Q: The target is a MaoC family dehydratase from a Deltaproteobacteria bacterium.

Target sequence: MKVSFATYDELRGAIGREVALSDWVPVTQAQIDGFAAVTGAGEAPGLFLLSLWPRIGYGLLSLPEAAFSVNYGLESAHFFEPVRAGHRVRVRLAPSAVADVPGGVQINWRVAFEIEGRDGPALVAETVSRRYAR

Starting nanobody, numbered sequentially: QVQLVESGGGLVRTGGSLRLSCAASGSVRSVQRMKWYRQAPGLQREWIATINGEDKKVYASSVEGRFTGSRENEETVYLYLNNLEPEDTAVYYCEVLLNFDGRFYWGQGTQVTVSS

Folding the sequences together gives this model.
Amino acid sequence: MKVSFATYDELRGAIGREVALSDWVPVTQAQIDGFAAVTGAGEAPGLFLLSLWPRIGYGLLSLPEAAFSVNYGLESAHFFEPVRAGHRVRVRLAPSAVADVPGGVQINWRVAFEIEGRDGPALVAETVSRRYAR
Amino acid sequence: QVQLVESGGGLVRTGGSLRLSCAASGSVRSVQRMKWYRQAPGLQREWIATINGEDKKVYASSVEGRFTGSRENEETVYLYLNNLEPEDTAVYYCEVLLNFDGRFYWGQGTQVTVSS
């Protein structure tokens, strides 16, 4: 189920609180192999897991309408647990900052991945996205 | 054969502090990450902290701000328990993921008892 914010002020009110939790999503050997083929990595490195966040995370949210959005950057990413094919993962989201920028808004997200059957996060990142209005 | 030994538990009064340690021995080269758990009588085991191989740490909300993990060296990790309360009474366990074999190892636990 999507979590809805009608305004960015509502999102500001949620800074520091978990606002969304995804369903479990499988990590397949085909995905691991595809990532390795592009990057030369042997295992599913933390970067593979991090790369799943836009698909899984944005699927959880209904935000104010924007003409386009950008994965603008990362403030941090910390890896705690390796992921492997056959694992299932999920994402916990909390906004950590919301700031006005020319033509839009910048949202920082605390993104925490978990691996099914393991306690605590496998990856914690603070991501930076920007959403622009026409 | 890898063995894990937790130590440092004991009896303390409310408000007291303890330092727990988890040491890996045997055919090991380094700890990839360590988790601390605790289990109070009659309750399920609770995850409380994870420390990665580079000393980055994340804590359960129940202990954040009071407990601090640190890495001593390739084989030993500490957990500093501060401002202890009777609710922290439990057997504390470590689980270690080793770099060389990718396997998980558990210790036998160390008892922490906090009196009022």

A: All structures and binding effects here are computational predictions, not experimental measurements.

Q: What does R33K + G102R do to the nanobody?

A: Computed binding goes down sharply. In the starting design, R33 in CDR1 forms a salt bridge with the target's E81, and G102 in CDR3 just grazes the target's R84. The variant has no reliable placement on the target. Lysine may reproduce that bridge poorly, or the new arginine may repel R84, but the two effects cannot be separated.

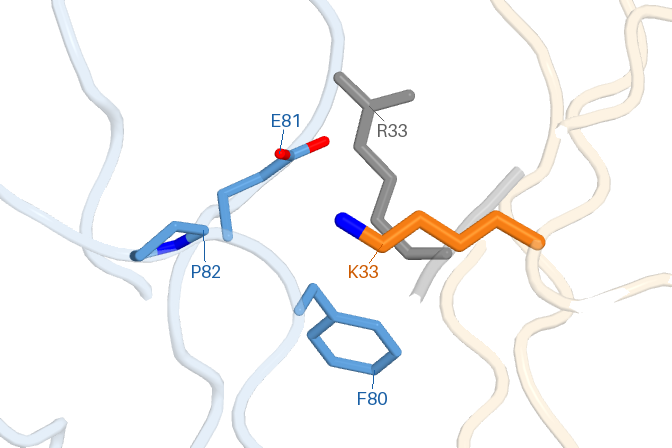
R33K near the target's F80, E81 and P82, with the old side chain gray, the new one orange and target residues blue. These views use one predicted model apiece and draw its polar contacts as dashes; the text counts only contacts that most of the models share.

Q: How does L97D, in CDR3, fare?

A: Computed binding goes down. Leucine rests against the target's P82, whereas aspartate puts a negative charge close to the target's E81, and repulsion is a likely cost. The binder's R33 and N52 gain contacts with E81 and the target's F80 backbone, respectively, but its K56 loses touch with the target's H78. The parent sequence, meaning the best so far, is unchanged.

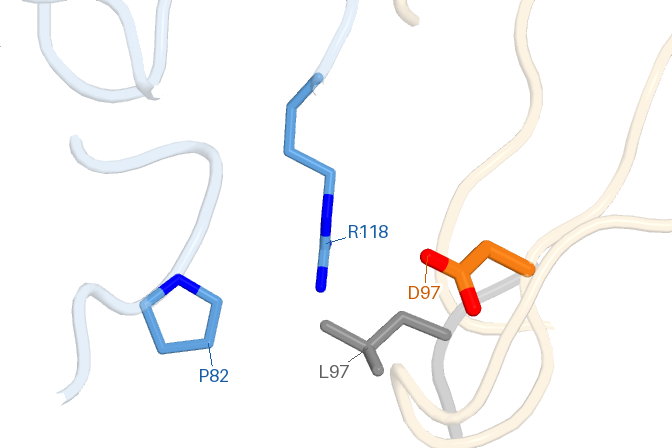
L97D with the target's P82 and R118.

Q: What about N52L, in CDR2?

A: There is a large drop in computed binding. N52 hydrogen-bonds to the backbone of the target's F79 and lies against the neighboring F80. Leucine is similar in size, but its side chain cannot form hydrogen bonds. The variant's position is uncertain, so the missing bond is a plausible cause rather than a demonstrated one.

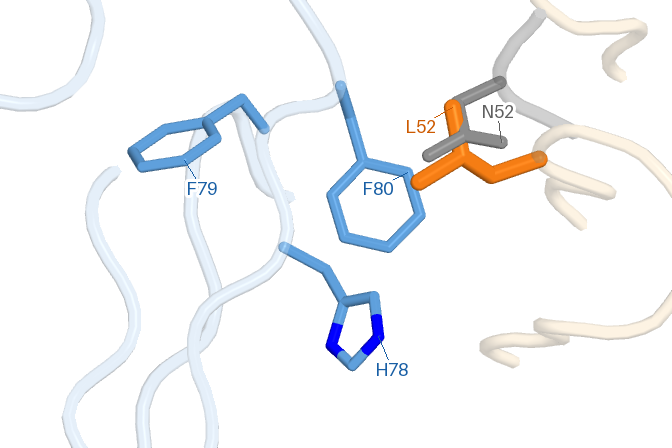
N52L beside the target's H78, F79 and F80.

Q: And V58Y, also in CDR2?

A: Computed binding falls steeply. The small, nonpolar valine fits against the target's F80 and P121. A tyrosine ring may be too bulky there, though no dependable complex emerges to show a clash.

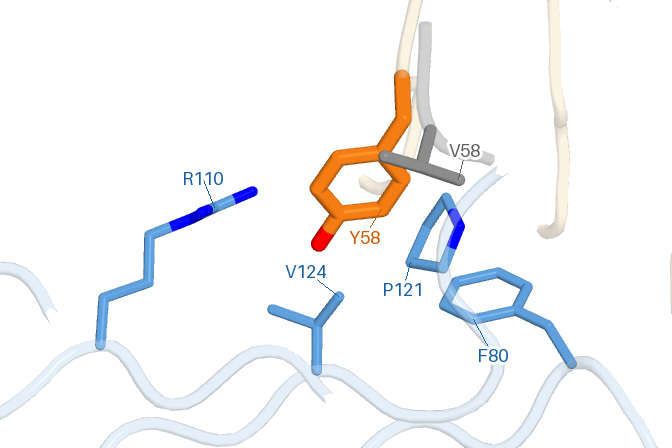
V58Y among the target's F80, R110, P121 and V124.

Q: What happens with L97I?

A: Computed binding goes a long way down. Isoleucine is as hydrophobic as the leucine that touches the target's P82, but branches closer to the backbone. The variant cannot be placed with confidence, and the contacts do not explain so large an effect from so small a change.

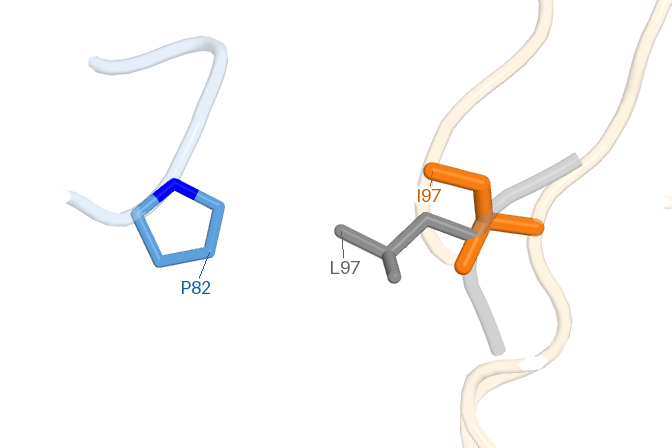
L97I next to the target's P82.

Q: What does V58R + L97I give?

A: This design is far below the parent sequence in computed binding, and its binding arrangement is unresolved. A long, charged arginine seems ill suited to valine's nonpolar spot by the target's F80 and P121. However, L97I alone already causes a large drop, so this says little about V58R.

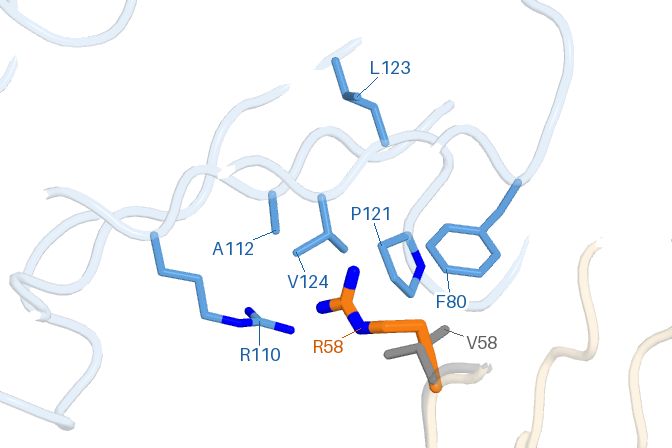
V58R, laid onto the earlier design's pose, near the target's F80, R110, P121 and V124.

Q: How does R33F compare?

A: Computed binding goes up, and R33F joins the parent sequence. The salt bridge to the target's E81 gives way to a ring lying across its F80, E81 and P82. Broad contact with this partly nonpolar loop probably outweighs the lost charge pair, especially as the binder's K35 still pairs with E81.

Elsewhere, the binder's E95 gains a salt bridge to the target's R118, although K35 also comes near that positive charge. The binder's Y37 loses its hydrogen bond to the target's D119.

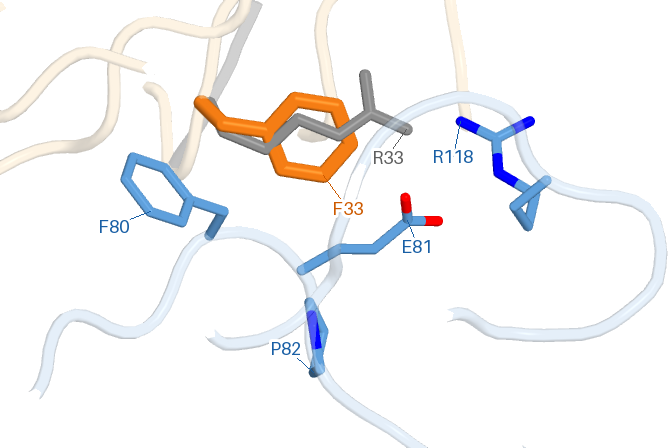
R33F with the target's F80, E81, P82 and R118.

Q: What is the effect of K35P + E95G?

A: Computed binding drops heavily, leaving no credible model of the complex. K35 in CDR1 supplies the salt bridge to the target's E81 and a hydrogen bond to its D119 backbone, while E95 in CDR3 pairs with its R118. Neither replacement can make these side-chain interactions. Proline and glycine could also unsettle the nanobody's strands, and either mutation could be responsible.

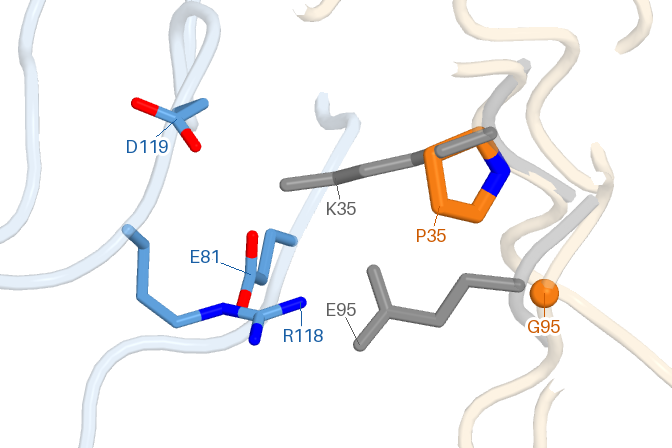
K35P + E95G, laid onto the earlier design's pose, with the target's E81, R118 and D119.

Q: And N52K + V58F?

A: Again computed binding goes down by a wide margin, with no clear docking position. Lysine may be too long to keep asparagine's bond to the target's F79 backbone, and phenylalanine may crowd its F80 and P121. Both ideas fit N52L and V58Y, but this design isolates neither.

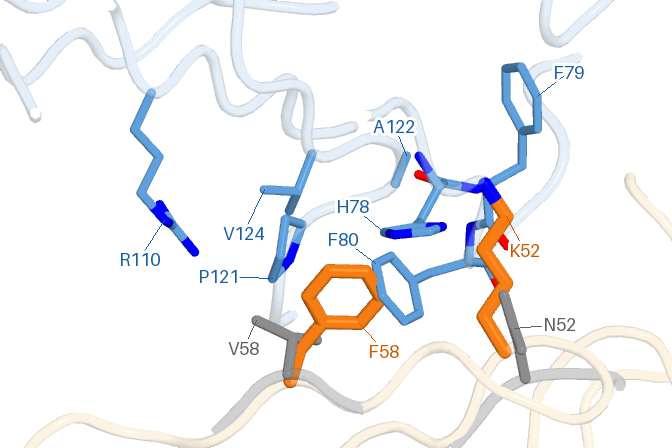
N52K + V58F, laid onto the earlier design's pose, near the target's F79, F80 and P121.

Q: What comes of E54D?

A: Computed binding stays about level. Neither acid makes a lasting contact with the target from this CDR2 position, so shortening the side chain probably leaves the interface alone. The parent sequence keeps E54.

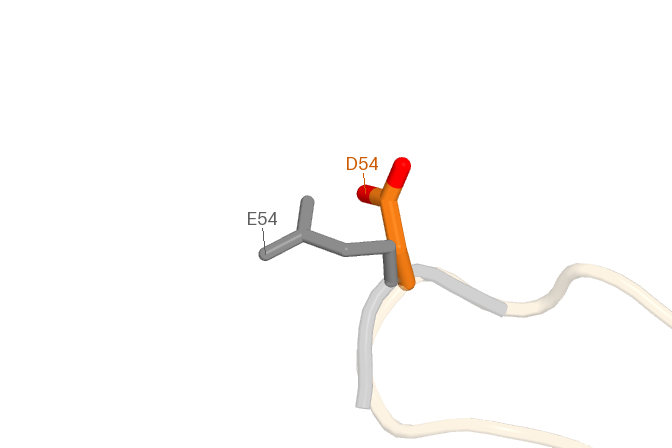
E54D, with no target residue close enough to be drawn.

Q: How about K56V + F104R?

A: This pair takes computed binding down. Valine at CDR2 position 56 still touches the target's H78 and F80, as lysine does. In CDR3, F104 lies against the target's R118, while the new arginine bridges to E81 but brings a like charge near R118. The binder's E95 loses its bridge to R118, although K35 is no longer near that charge and Y37 regains its bond to the target's D119. The disruption around R118 points toward F104R, but neither mutation is tested alone.

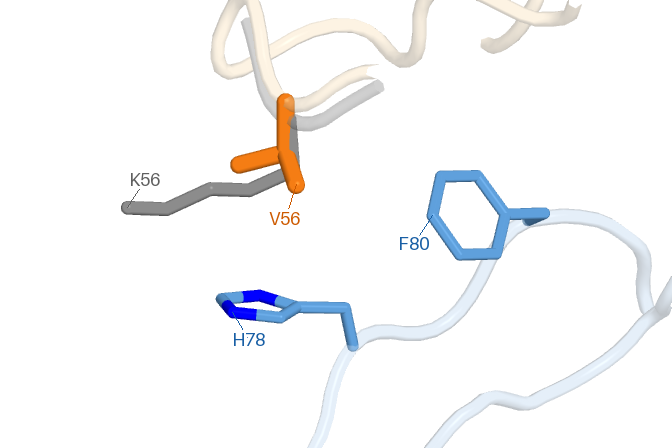
K56V beside the target's H78 and F80.

Q: What does Q32Y + N52K do?

A: Computed binding suffers a large fall, and the nanobody's placement becomes doubtful. Q32 in CDR1 touches the target's P82, where tyrosine adds bulk. N52K again removes the asparagine bonded to the target's F79 backbone. That loss would fit the other position 52 designs, though Q32Y may contribute.

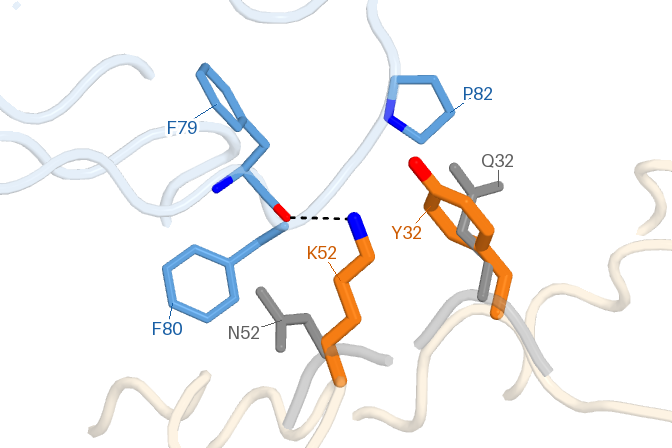
Q32Y + N52K with the target's F79, F80 and P82.

Q: And K35T + V58L?

A: Computed binding is far down, with no trustworthy complex to inspect. Threonine is uncharged and probably too short to replace lysine's links to the target's E81 and D119. Leucine stays nonpolar beside the target's F80 and P121, but is larger than valine. The share of each mutation is unknown.

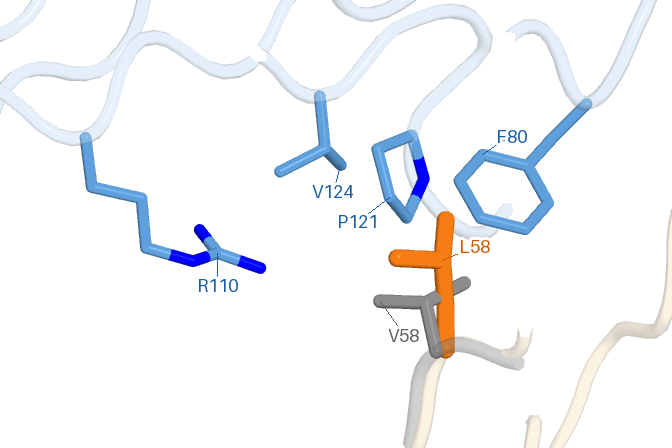
V58L, laid onto the earlier design's pose, near the target's F80, R110, P121 and V124.

Q: What follows from G53I?

A: Computed binding hardly moves. This CDR2 position has no persistent target contact as either glycine or isoleucine, so the added bulk apparently finds nothing to grip or obstruct. The mutation is not kept.

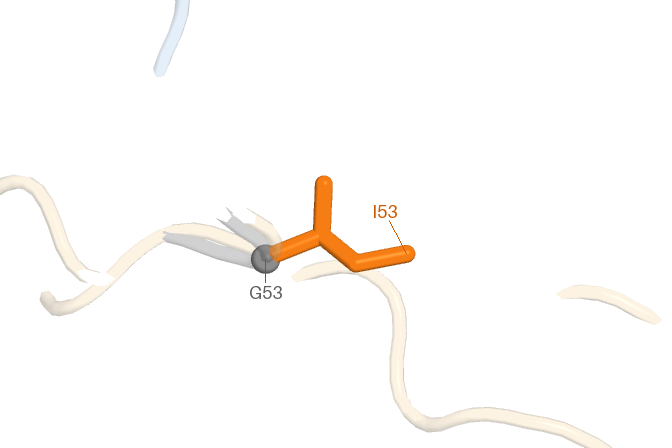
G53I, with no target residue near enough to be shown.

Q: How does T50S + K57A, in CDR2, turn out?

A: Computed binding goes up, and both mutations enter the parent sequence alongside R33F. Serine keeps threonine's contact with the target's F80, and position 57 only brushes F80 before and after. The new contact is elsewhere, as the binder's F33 now also reaches the target's F79. Smaller side chains may let the loops settle more closely, but neither mutation can be credited alone.

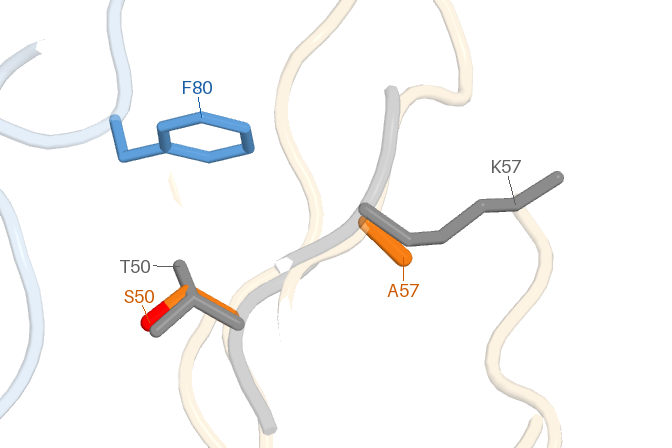
T50S + K57A beside the target's F80.

Q: What about L97N?

A: Computed binding is essentially unchanged, so leucine stays. Asparagine touches the target's P82 too, which suggests that this contact does not require a hydrophobic side chain. It also fits the idea that aspartate's problem is its charge, though L97D is judged against an earlier parent sequence.

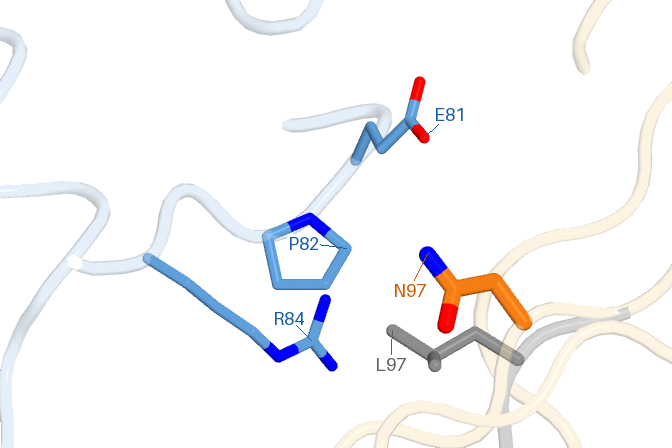
L97N near the target's E81, P82 and R84.

Q: What does L97I do in this parent sequence?

A: Computed binding holds about steady, and the mutation is not adopted. Isoleucine keeps the contact with the target's P82 and adds one with E81. Its large drop in the starting design therefore cannot mean that isoleucine never fits. The intervening mutations may make the interface more tolerant, or the earlier prediction may be fragile.

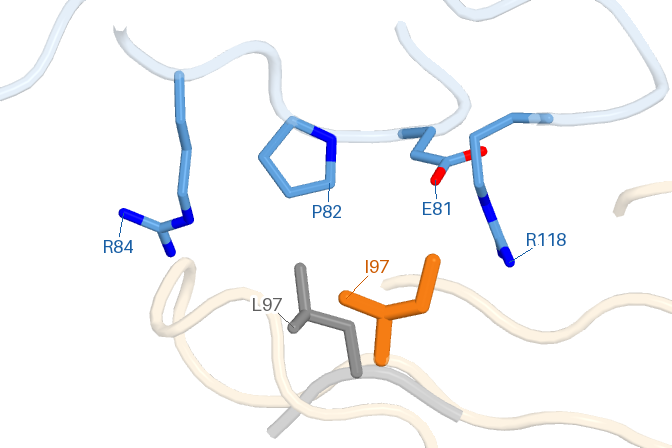
L97I with the target's E81, P82, R84 and R118.

Q: And E54Y?

A: Computed binding shows no real change. Tyrosine reaches the target's H78, where glutamate has no steady contact, and the backbone of the binder's G102 gains a hydrogen bond to the target's R84. These additions bring no evident benefit, perhaps because they are peripheral, and E54 stays.

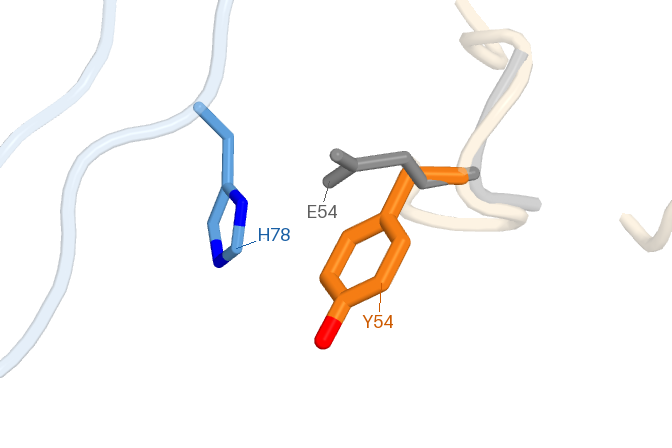
E54Y next to the target's H78.

Q: Which design is best overall?

A: It carries R33F + T50S + K57A. Its computed binding is far above that of the start, though the predicted interface is only moderately confident.

Final sequence: QVQLVESGGGLVRTGGSLRLSCAASGSVRSVQFMKWYRQAPGLQREWIASINGEDKAVYASSVEGRFTGSRENEETVYLYLNNLEPEDTAVYYCEVLLNFDGRFYWGQGTQVTVSS

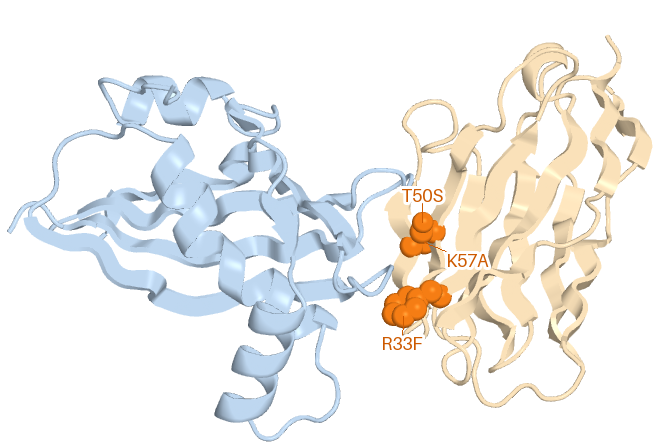
The final complex, with the target pale blue, the binder pale orange and the side chains that differ from the start as orange spheres.

Q: What does this target want from a binder?

A: The predictions favor covering the target's F79 to P82 with an aromatic ring at binder position 33. Around the target's F80, they favor compact residues: asparagine at 52 to bond with the F79 backbone, valine at 58 to touch P121 as well, and serine at 50 together with alanine at 57.

In the modelled interface, the binder's K35 provides a positive charge for the target's E81 and bonds to its D119 backbone, while the binder's E95 and F104 meet R118 with an acid and a ring. Support for keeping these three comes only from paired mutations. The binder's K56 touches the target's H78 and F80, and the framework residues Y37 and W47 lie along the target's D119 to P121 loop, though neither of those two is varied.

The predictions argue against replacing the binder's N52, adding bulk at 58, placing an acid at 97 and, less certainly, putting a positive charge at 104 near the target's R118. Position 97 accepts leucine, isoleucine or asparagine in the final background, and the mutations tried at 53 and 54 leave computed binding about the same.